The surface our binder covers consists of an exposed β-strand, a helix lying beside it and a few neighbouring loop residues. It belongs to 1,4-dihydroxy-2-naphthoyl-CoA hydrolase from Ignavibacteriota, and we approach it with a minibinder of 86 residues. Every structure and outcome you will meet here comes from computation, and none from measurement.

Here is the target: MFTIKRKINFFDCDPAGIIFYSRIFEFCHSAYEEMISSFQIKENYWKNYDYVVPIIHSESEYVKPIKYGDEITINVQVSQLRDSSFELTYTIKKEKVLCSHAKTVHVFVDKKSWKKKEMYKDLKDGLKKHVI

And here is the starting binder: GKAKVVRVEKMKFHFDDKIITLTMVVRRLGGNRYSARIVARKRDDDDDDDDDSEVVVVKKVQFEADDLDKELLKQSFKVLKEAIKQ

This is the structural model for those sequences.
């Protein structure tokens, strides 16, 4: 499980002090970026001439409000790991209270053929560390 | 031929005594051009059955985007705001 913490500041929120939903999505994506960075993949994962790793499916649920001044914990886990795809689950908690959760499906795609292909070992090995 | 589906999204929002669910199907039209069909459904929070939800917004948009994630968030927020008013 990969974990990051964030404090909710004034610019994250609407005038009532409740976080914008778009910021929650951005925090989840930032957690994904930090997790990938920890794998120390040889190529630039986000920009290279060999492959791209798009999201093809996303689900999210925003159950409880998050407010200015809250500290949230974002947990990322790999709920499915296949040869050419993986599924990430995110939980966003304030202390021990679940506020939001999300799920994304990612596919490893060859840039030349635009077809899915088997993930390289460094990516697979990194993802295995966070499998449920 | 029919443009290829490249993204499916579902977002569920709890506020007040309502639940709003957005579903989005995104198709690539070519290059960096996309179309998205966005449907918002609304139901009371005390109703355990999602099948009782009412469609309150149906929107189809076409756009150019270099960052699909950011553009989809923008479009979904517009639909959510409209759905809250319905």
């Amino acid at each position: 499980m990969f974990t990051i913490k964030r404090k909710i500041n004034f610019f994250d929120c609407d005038p009532a002090g409740i976080i914008f939903y778009s910021r929650i999505f951005e925090f989840c994506h930032s957690a994904y970026e930090e997790m990938i960075s920890s794998f120390q993949i040889k190529e630039n994962y986000w920009k290279n001439y060999d492959y791209v790793v798009p999201i093809i499916h996303s689900e999210s649920e925003y159950v409880k409000p998050i407010k200015y001044g809250d500290e949230i914990t974002i947990n990322v886990q790999v709920s499915q790991l296949r040869d050419s795809s993986f599924e990430l689950t995110y939980t966003i908690k304030k202390e021990k209270v679940l506020c939001s959760h999300a799920k994304t499906v990612h596919v490893f795609v060859d840039k030349k053929s635009w077809k899915k292909k088997e993930m390289y070992k460094d990516l697979k090995d990194g993802l295995k560390k966070h499998v449920i | 031929g029919k443009a290829k589906v490249v993204r499916v999204e579902k977002m569920k929002f709890h506020f007040d005594d309502k639940i709003i669910t957005l579903t989005m199907v995104v198709r690539r039209l070519g290059g960096n051009r996309y179309s998205a069909r966005i449907v918002a459904r609304k139901r009371d929070d005390d109703d355990d059955d999602d099948d009782d939800s009412e469609v309150v917004v149906v929107k189809k948009v076409q756009f150019e985007a270099d960052d699909l994630d950011k553009e989809l968030l923008k479009q979904s927020f517009k639909v959510l705001k409209e759905a809250i008013k319905q």

The binder's first strand, from Arg7 to His14, runs alongside the target's strand and pairs with it through backbone hydrogen bonds to Ile56, Ser58, Ser60 and Tyr62. From the binder's helix, Leu73 rests on target Phe25 and Leu80 on target Tyr21. We compare each variant with the parent, meaning the best design so far.

## Variant 1: Strand and helix together

We begin with V8A + K12M + L80M, and predicted binding is reduced. Binder Ala8 keeps the strand pairing and adds a backbone hydrogen bond to target His57, while Met12 lies against target Glu61 as the lysine did. Binder Met80, however, lacks the leucine's contact with target Tyr21. With three replacements at once, we cannot assign the loss to any one.

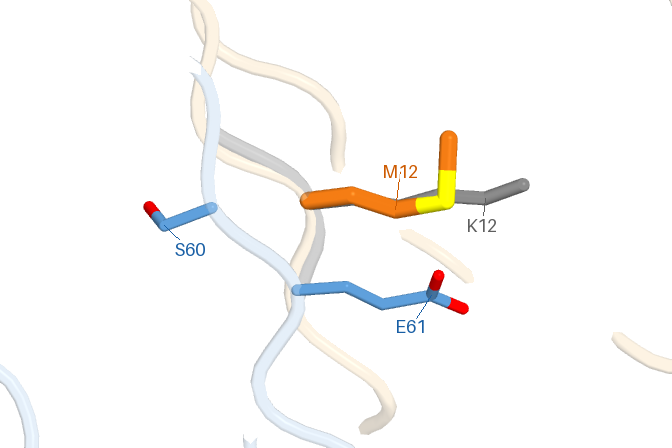
K12M beside target Ser60 and Glu61, with the old side chain in gray, the new one in orange and the target's residues in blue. Throughout, dashed lines are the polar contacts of just the one model drawn; a bond that most other predictions lack is treated as absent in the text.

## Variant 2: Serine at position 12

K12S on its own gives a poorer predicted binder. The backbone bonds to target Ser60 and Tyr62 survive, and so does the contact with Glu61, so the contacts offer no clear explanation. Perhaps a side chain as short as serine covers that glutamate less well.

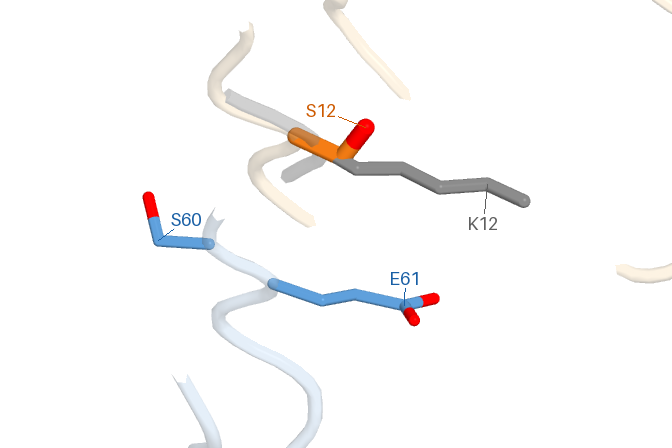
K12S with target Ser60 and Glu61.

## Variant 3: Methionine at position 13

With F13M we get a predicted loss. Both side chains touch target Tyr21 and Tyr62. A plausible reading is that a flat, rigid ring fits among these aromatics better than a flexible chain does.

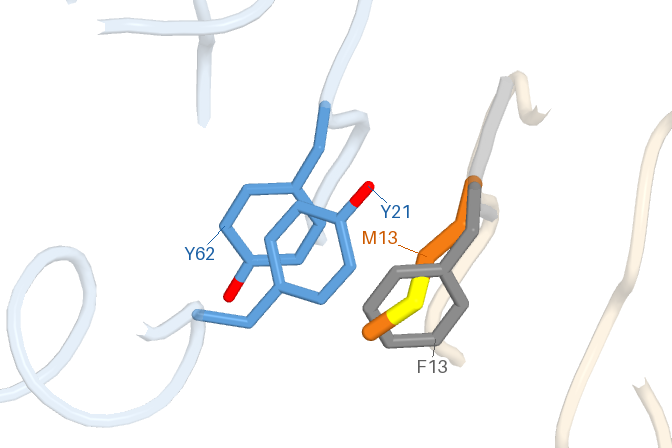
F13M with target Tyr21 and Tyr62.

## Variant 4: Positions 10, 11 and 73

For K10M + M11F + L73N, predicted binding is greatly reduced. The binder can no longer be placed with confidence, so we have no new contacts to read. In the parent, Lys10 pairs with the target strand, Met11 meets target Tyr62 and Leu73 meets target Phe25. Disturbing strand and helix together may be too much.

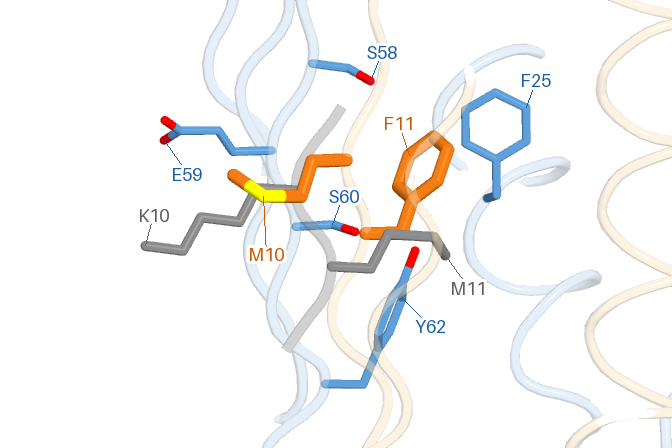
K10M and M11F with target Phe25, Ser58, Glu59, Ser60 and Tyr62.

## Variant 5: A shorter acid

Next comes E9D, and predicted binding is improved. The glutamate simply leaned against target Ser58, whereas the aspartate hydrogen-bonds to both its side chain and its backbone. Removing one methylene seems to put the carboxylate at the right distance. Although binder Arg7 gives up its hydrogen bond to the backbone of target Ile55, this variant becomes the parent.

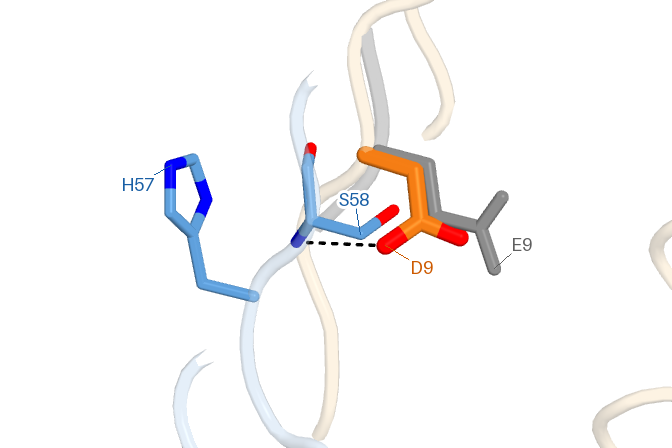
E9D with target His57 and Ser58.

## Variant 6: Along the first strand

R7F + D9Q + K12Y brings a large predicted loss. Binder Phe7 spreads over the target from Ile55 to Ser58, and Tyr12 adds a hydrogen bond to target Glu59, so extra contacts are no guarantee. Binder Gln9 still bonds to the side chain of target Ser58 but no longer to its backbone, which may be part of the cost.

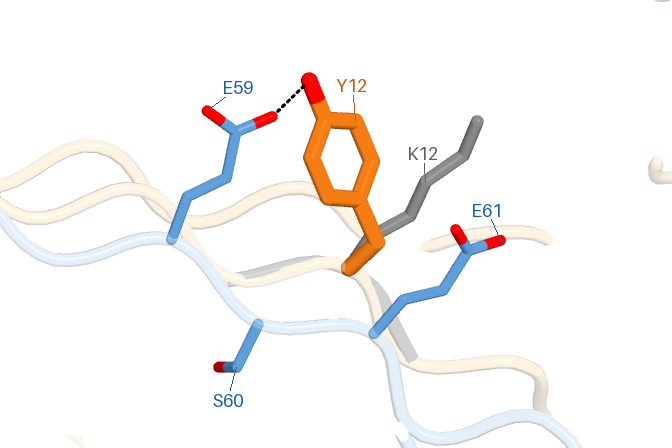
K12Y with target Glu59, Ser60 and Glu61.

## Variant 7: Positions 21, 52 and 77

T21L + D52N + F77D makes a better predicted binder. Binder positions 21 and 52, in the second strand and a loop, have no lasting contact with the target before or after. Binder Phe77 lay against target Tyr21 and Ser22, while the aspartate has no settled partner here. The contacts do not explain the gain, and all three replacements go forward together.

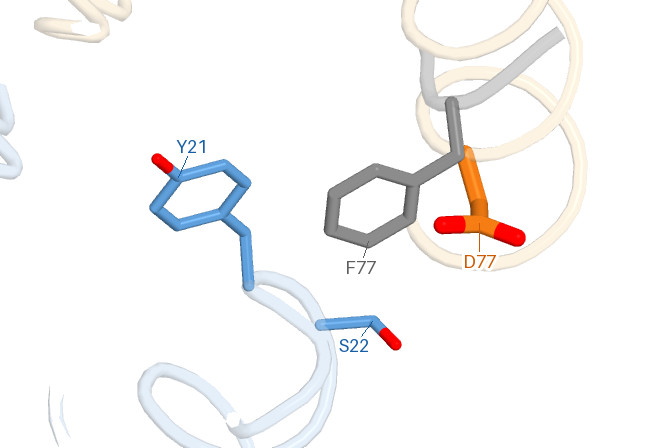
F77D with target Tyr21 and Ser22.

## Variant 8: Exchanging methionine and leucine

Now take M11L + L80M, which is a predicted gain. Binder Met11 only grazed target Ser60 and Tyr62, but the branched leucine settles against both and reaches Tyr21. Binder Met80 keeps the contact with target Tyr21 and extends to Phe20, which binder Phe13 now also touches.

The hydrophobic cluster appears to close more snugly. L80M was also part of the predicted loss in variant 1, so we credit the pair, and both enter the parent. In this parent, binder Asp77 also hydrogen-bonds to target Tyr21 and Ser22.

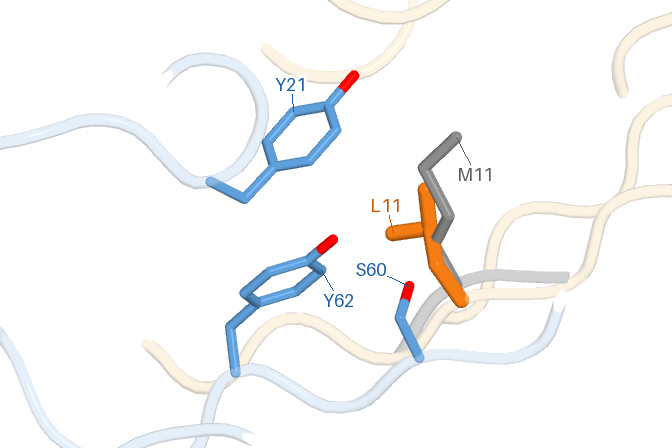
M11L with target Tyr21, Ser60 and Tyr62.

## Variant 9: Positions 9, 13 and 77

Predicted binding falls steeply with D9H + F13I + D77W. Binder His9 bonds to the side chain of target Ser58 but misses its backbone, and Ile13 falls short of target Phe20. The bulky Trp77 finds no stable contact where the aspartate met target Phe20, Tyr21 and Ser22. Any of these could contribute.

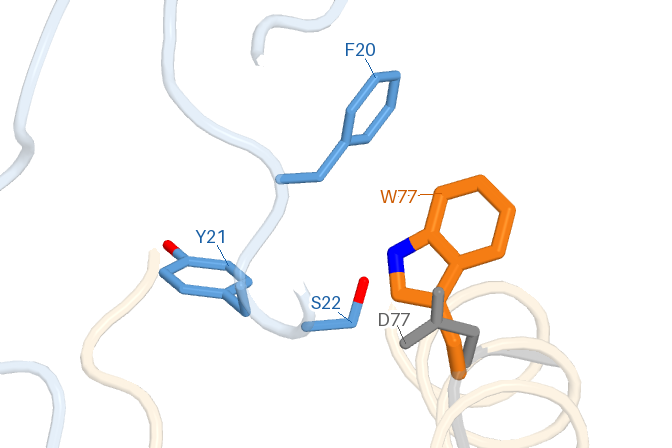
D77W with target Phe20, Tyr21 and Ser22.

## Variant 10: Positions 13, 14 and 28

F13A + H14F + R28I is a much poorer predicted binder. The small Ala13 loses target Phe20. Binder Phe14 cannot make the histidine's side-chain hydrogen bond to target Glu61, and its backbone pairing with Tyr62 goes too. Binder Ile28 leaves target Trp114 behind. A loosened end of the paired strand is a likely contributor.

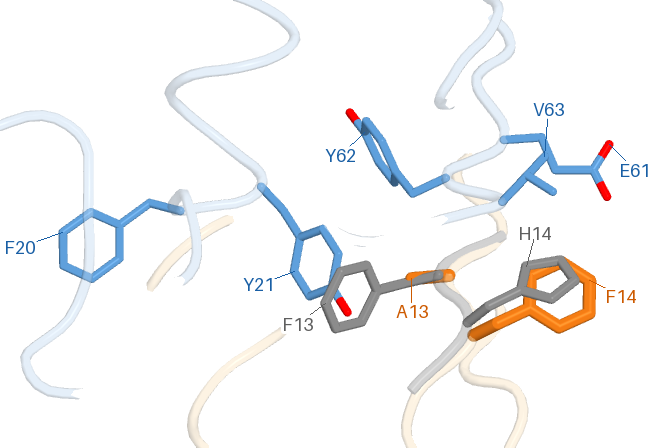
H14F and F13A with target Phe20, Tyr21, Glu61, Tyr62 and Val63.

## Variant 11: Two basic residues

K10D + R28Q leaves predicted binding essentially unchanged. Binder Asp10 keeps the backbone bonds to target Ser58 and Ser60, despite putting a negative charge near Glu59. Binder Gln28 just brushes target Trp114, where the arginine rested. Neither positive charge looks essential, but with no gain we keep the parent.

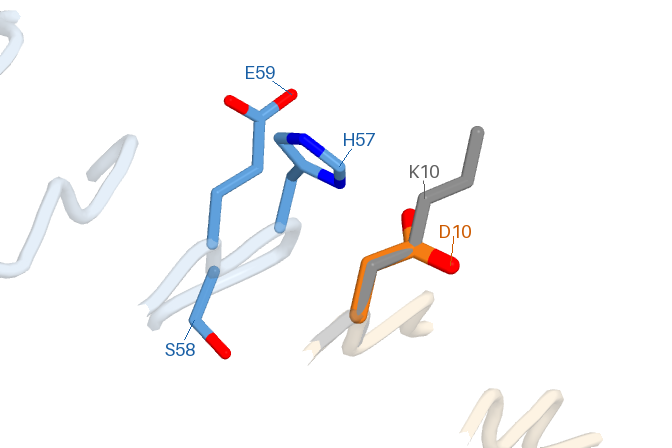
K10D with target His57, Ser58 and Glu59.

## Variant 12: Tyrosine at position 11

Under L11Y, predicted binding is reduced. The tyrosine touches target Tyr21 and Tyr62 but loses Ser60, and binder Asp77 loses a hydrogen bond to target Tyr21. The ring may be too large for a space that leucine fills, nudging its neighbours aside.

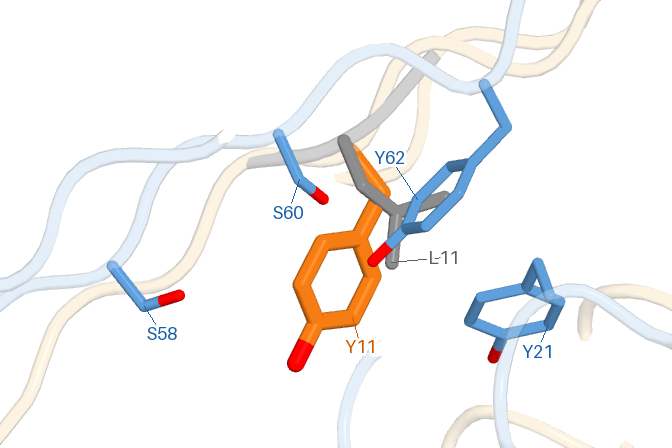
L11Y with target Tyr21, Ser58, Ser60 and Tyr62.

## Variant 13: Leucine at position 10

K10L yields neither a predicted gain nor a loss, and the parent stays. The leucine adds contact with target His57 and Glu59 while keeping the strand pairing. Since lysine, aspartate and leucine fare alike, this position probably contributes mainly through its backbone.

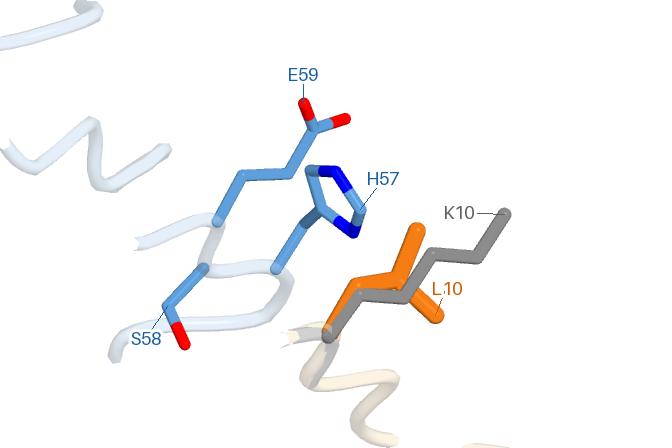
K10L with target His57, Ser58 and Glu59.

## Variant 14: Along the helix

L73F + I84L comes out as a poorer predicted binder. Binder Phe73 keeps target Phe25 and Glu26 but loses Ser22, and Leu84 lacks the isoleucine's contact with target Phe20. Binder Phe13 and Asp77 lose that ring too. Both replacements are hydrophobic, which suggests that shape matters here.

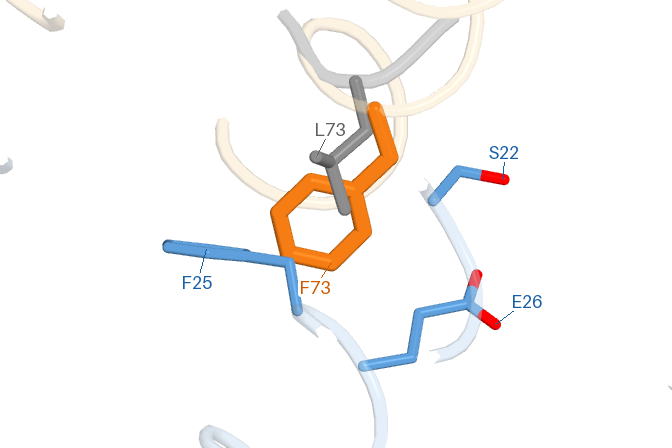
L73F with target Ser22, Phe25 and Glu26.

## Variant 15: Positions 12 and 28

With K12Q + R28V, predicted binding is about the same, so neither is kept. Binder Gln12 preserves the backbone pairing and the contact with target Glu61, while Val28 does not reach target Trp114. Set beside the serine result, this suggests that length matters more than charge at position 12.

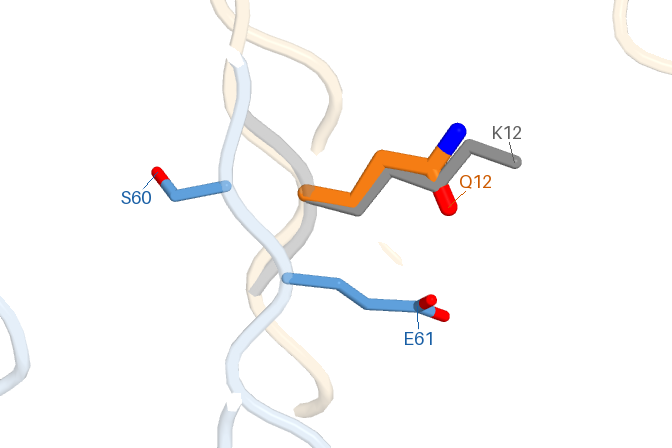
K12Q with target Ser60 and Glu61.

## Variant 16: Positions 73 and 77

The result for L73A + D77Y is a large predicted loss. Binder Ala73 retains target Phe25 but loses Ser22 and Glu26. Binder Tyr77 lies against target Phe20 and Tyr21 without the aspartate's hydrogen bonds. Binder Leu11, Phe13 and His14 also shed contacts, as though changing the helix unsettles the strand.

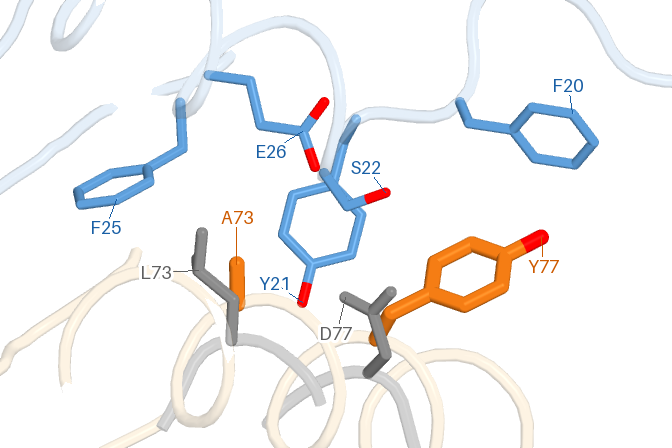
D77Y and L73A with target Phe20, Tyr21, Ser22, Phe25 and Glu26.

## Variant 17: Positions 9, 69 and 81

D9Q + D69R + K81R sharply reduces predicted binding. Binder Arg69 gains a salt bridge to target Glu26 and touches His29, and Arg81 meets target Phe20 as the lysine did. But binder Gln9 abandons target Ser58 for Phe25, and nearby Arg7 and Val8 lose contacts. Whichever replacement is responsible, the new salt bridge does not compensate.

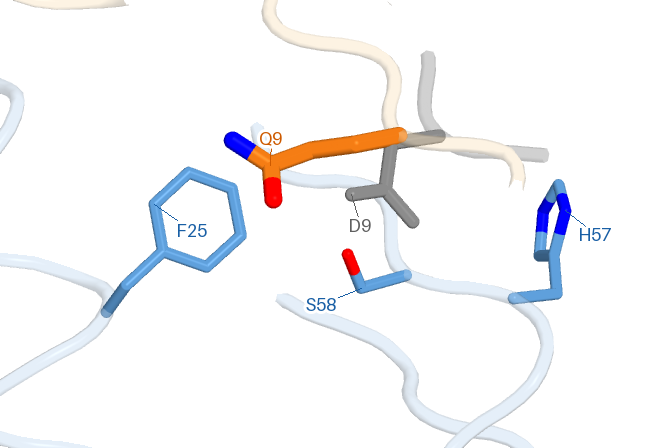
D9Q with target Phe25, His57 and Ser58.

## Variant 18: Reversing a charge

After D77K, predicted binding is effectively unchanged, and we retain the aspartate. The lysine touches target Phe20 and Ser22 and keeps the backbone hydrogen bond to Tyr21, while the aspartate's side-chain bonds disappear. Those bonds therefore seem dispensable, and a polar residue of either charge appears acceptable.

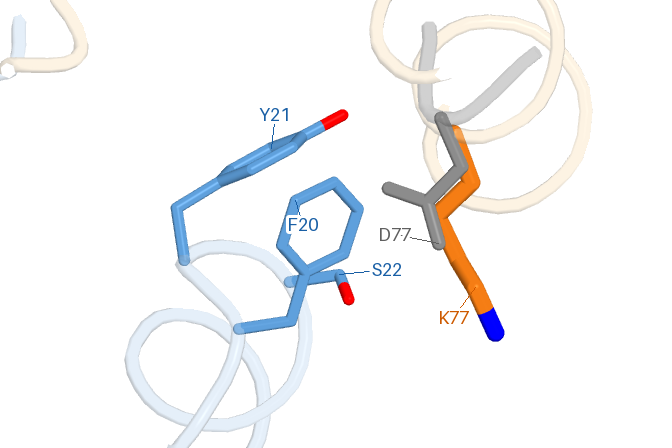
D77K with target Phe20, Tyr21 and Ser22.

## Variant 19: Positions 12 and 80

K12G + M80Q gives a far poorer predicted binder. Binder Gly12 still pairs with the target strand but has no side chain to meet Glu61, and glycine generally destabilizes β-strands. Binder Gln80 stays against target Phe20 but trades hydrophobic contact with Tyr21 for a hydrogen bond to its backbone. Strand and cluster may both suffer.

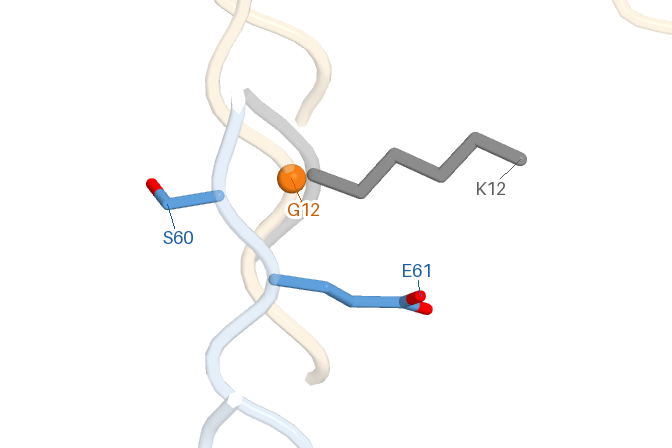
K12G with target Ser60 and Glu61.

## What this target wants

The best design overall is variant 8, which carries E9D + M11L + T21L + D52N + F77D + L80M. It is a far better predicted binder than the start, and its interface is modelled with confidence.

Here is its sequence: GKAKVVRVDKLKFHFDDKIILLTMVVRRLGGNRYSARIVARKRDDDDDDDDNSEVVVVKKVQFEADDLDKELLKQSDKVMKEAIKQ

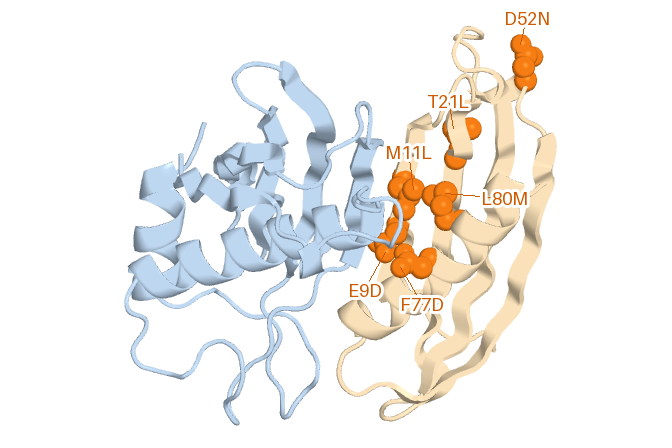
The whole final complex, with the target in pale blue, the binder in pale orange and the side chains that differ from the start as orange spheres.

So what do the predictions favor? First, they favor a strand that pairs with the target from Ile56 to Tyr62 through binder positions 8, 10, 12 and 14. Aspartate at binder position 9 suits target Ser58, and this is the one gain we can trace to a single replacement. Position 12 seems to prefer a long side chain, lysine or glutamine, against target Glu61. Histidine at 14 bonds to that same glutamate, though it is never tested alone.

Second, they favor a close hydrophobic fit around target Phe20, Tyr21 and Tyr62, supplied by binder Leu11, Phe13, Met80 and Ile84, with Leu73 against target Phe25. Binder position 77 accepts aspartate or lysine, and positions 10 and 28 appear tolerant.

Finally, the predictions argue against tyrosine at binder position 11, serine at 12 and methionine at 13. With less certainty, because other replacements come along, they discourage glutamine or histidine at 9, glycine at 12, large aromatics at 77 and a polar residue at 80. On this surface, they favor side chains of the right length and shape over added bulk or extra contacts.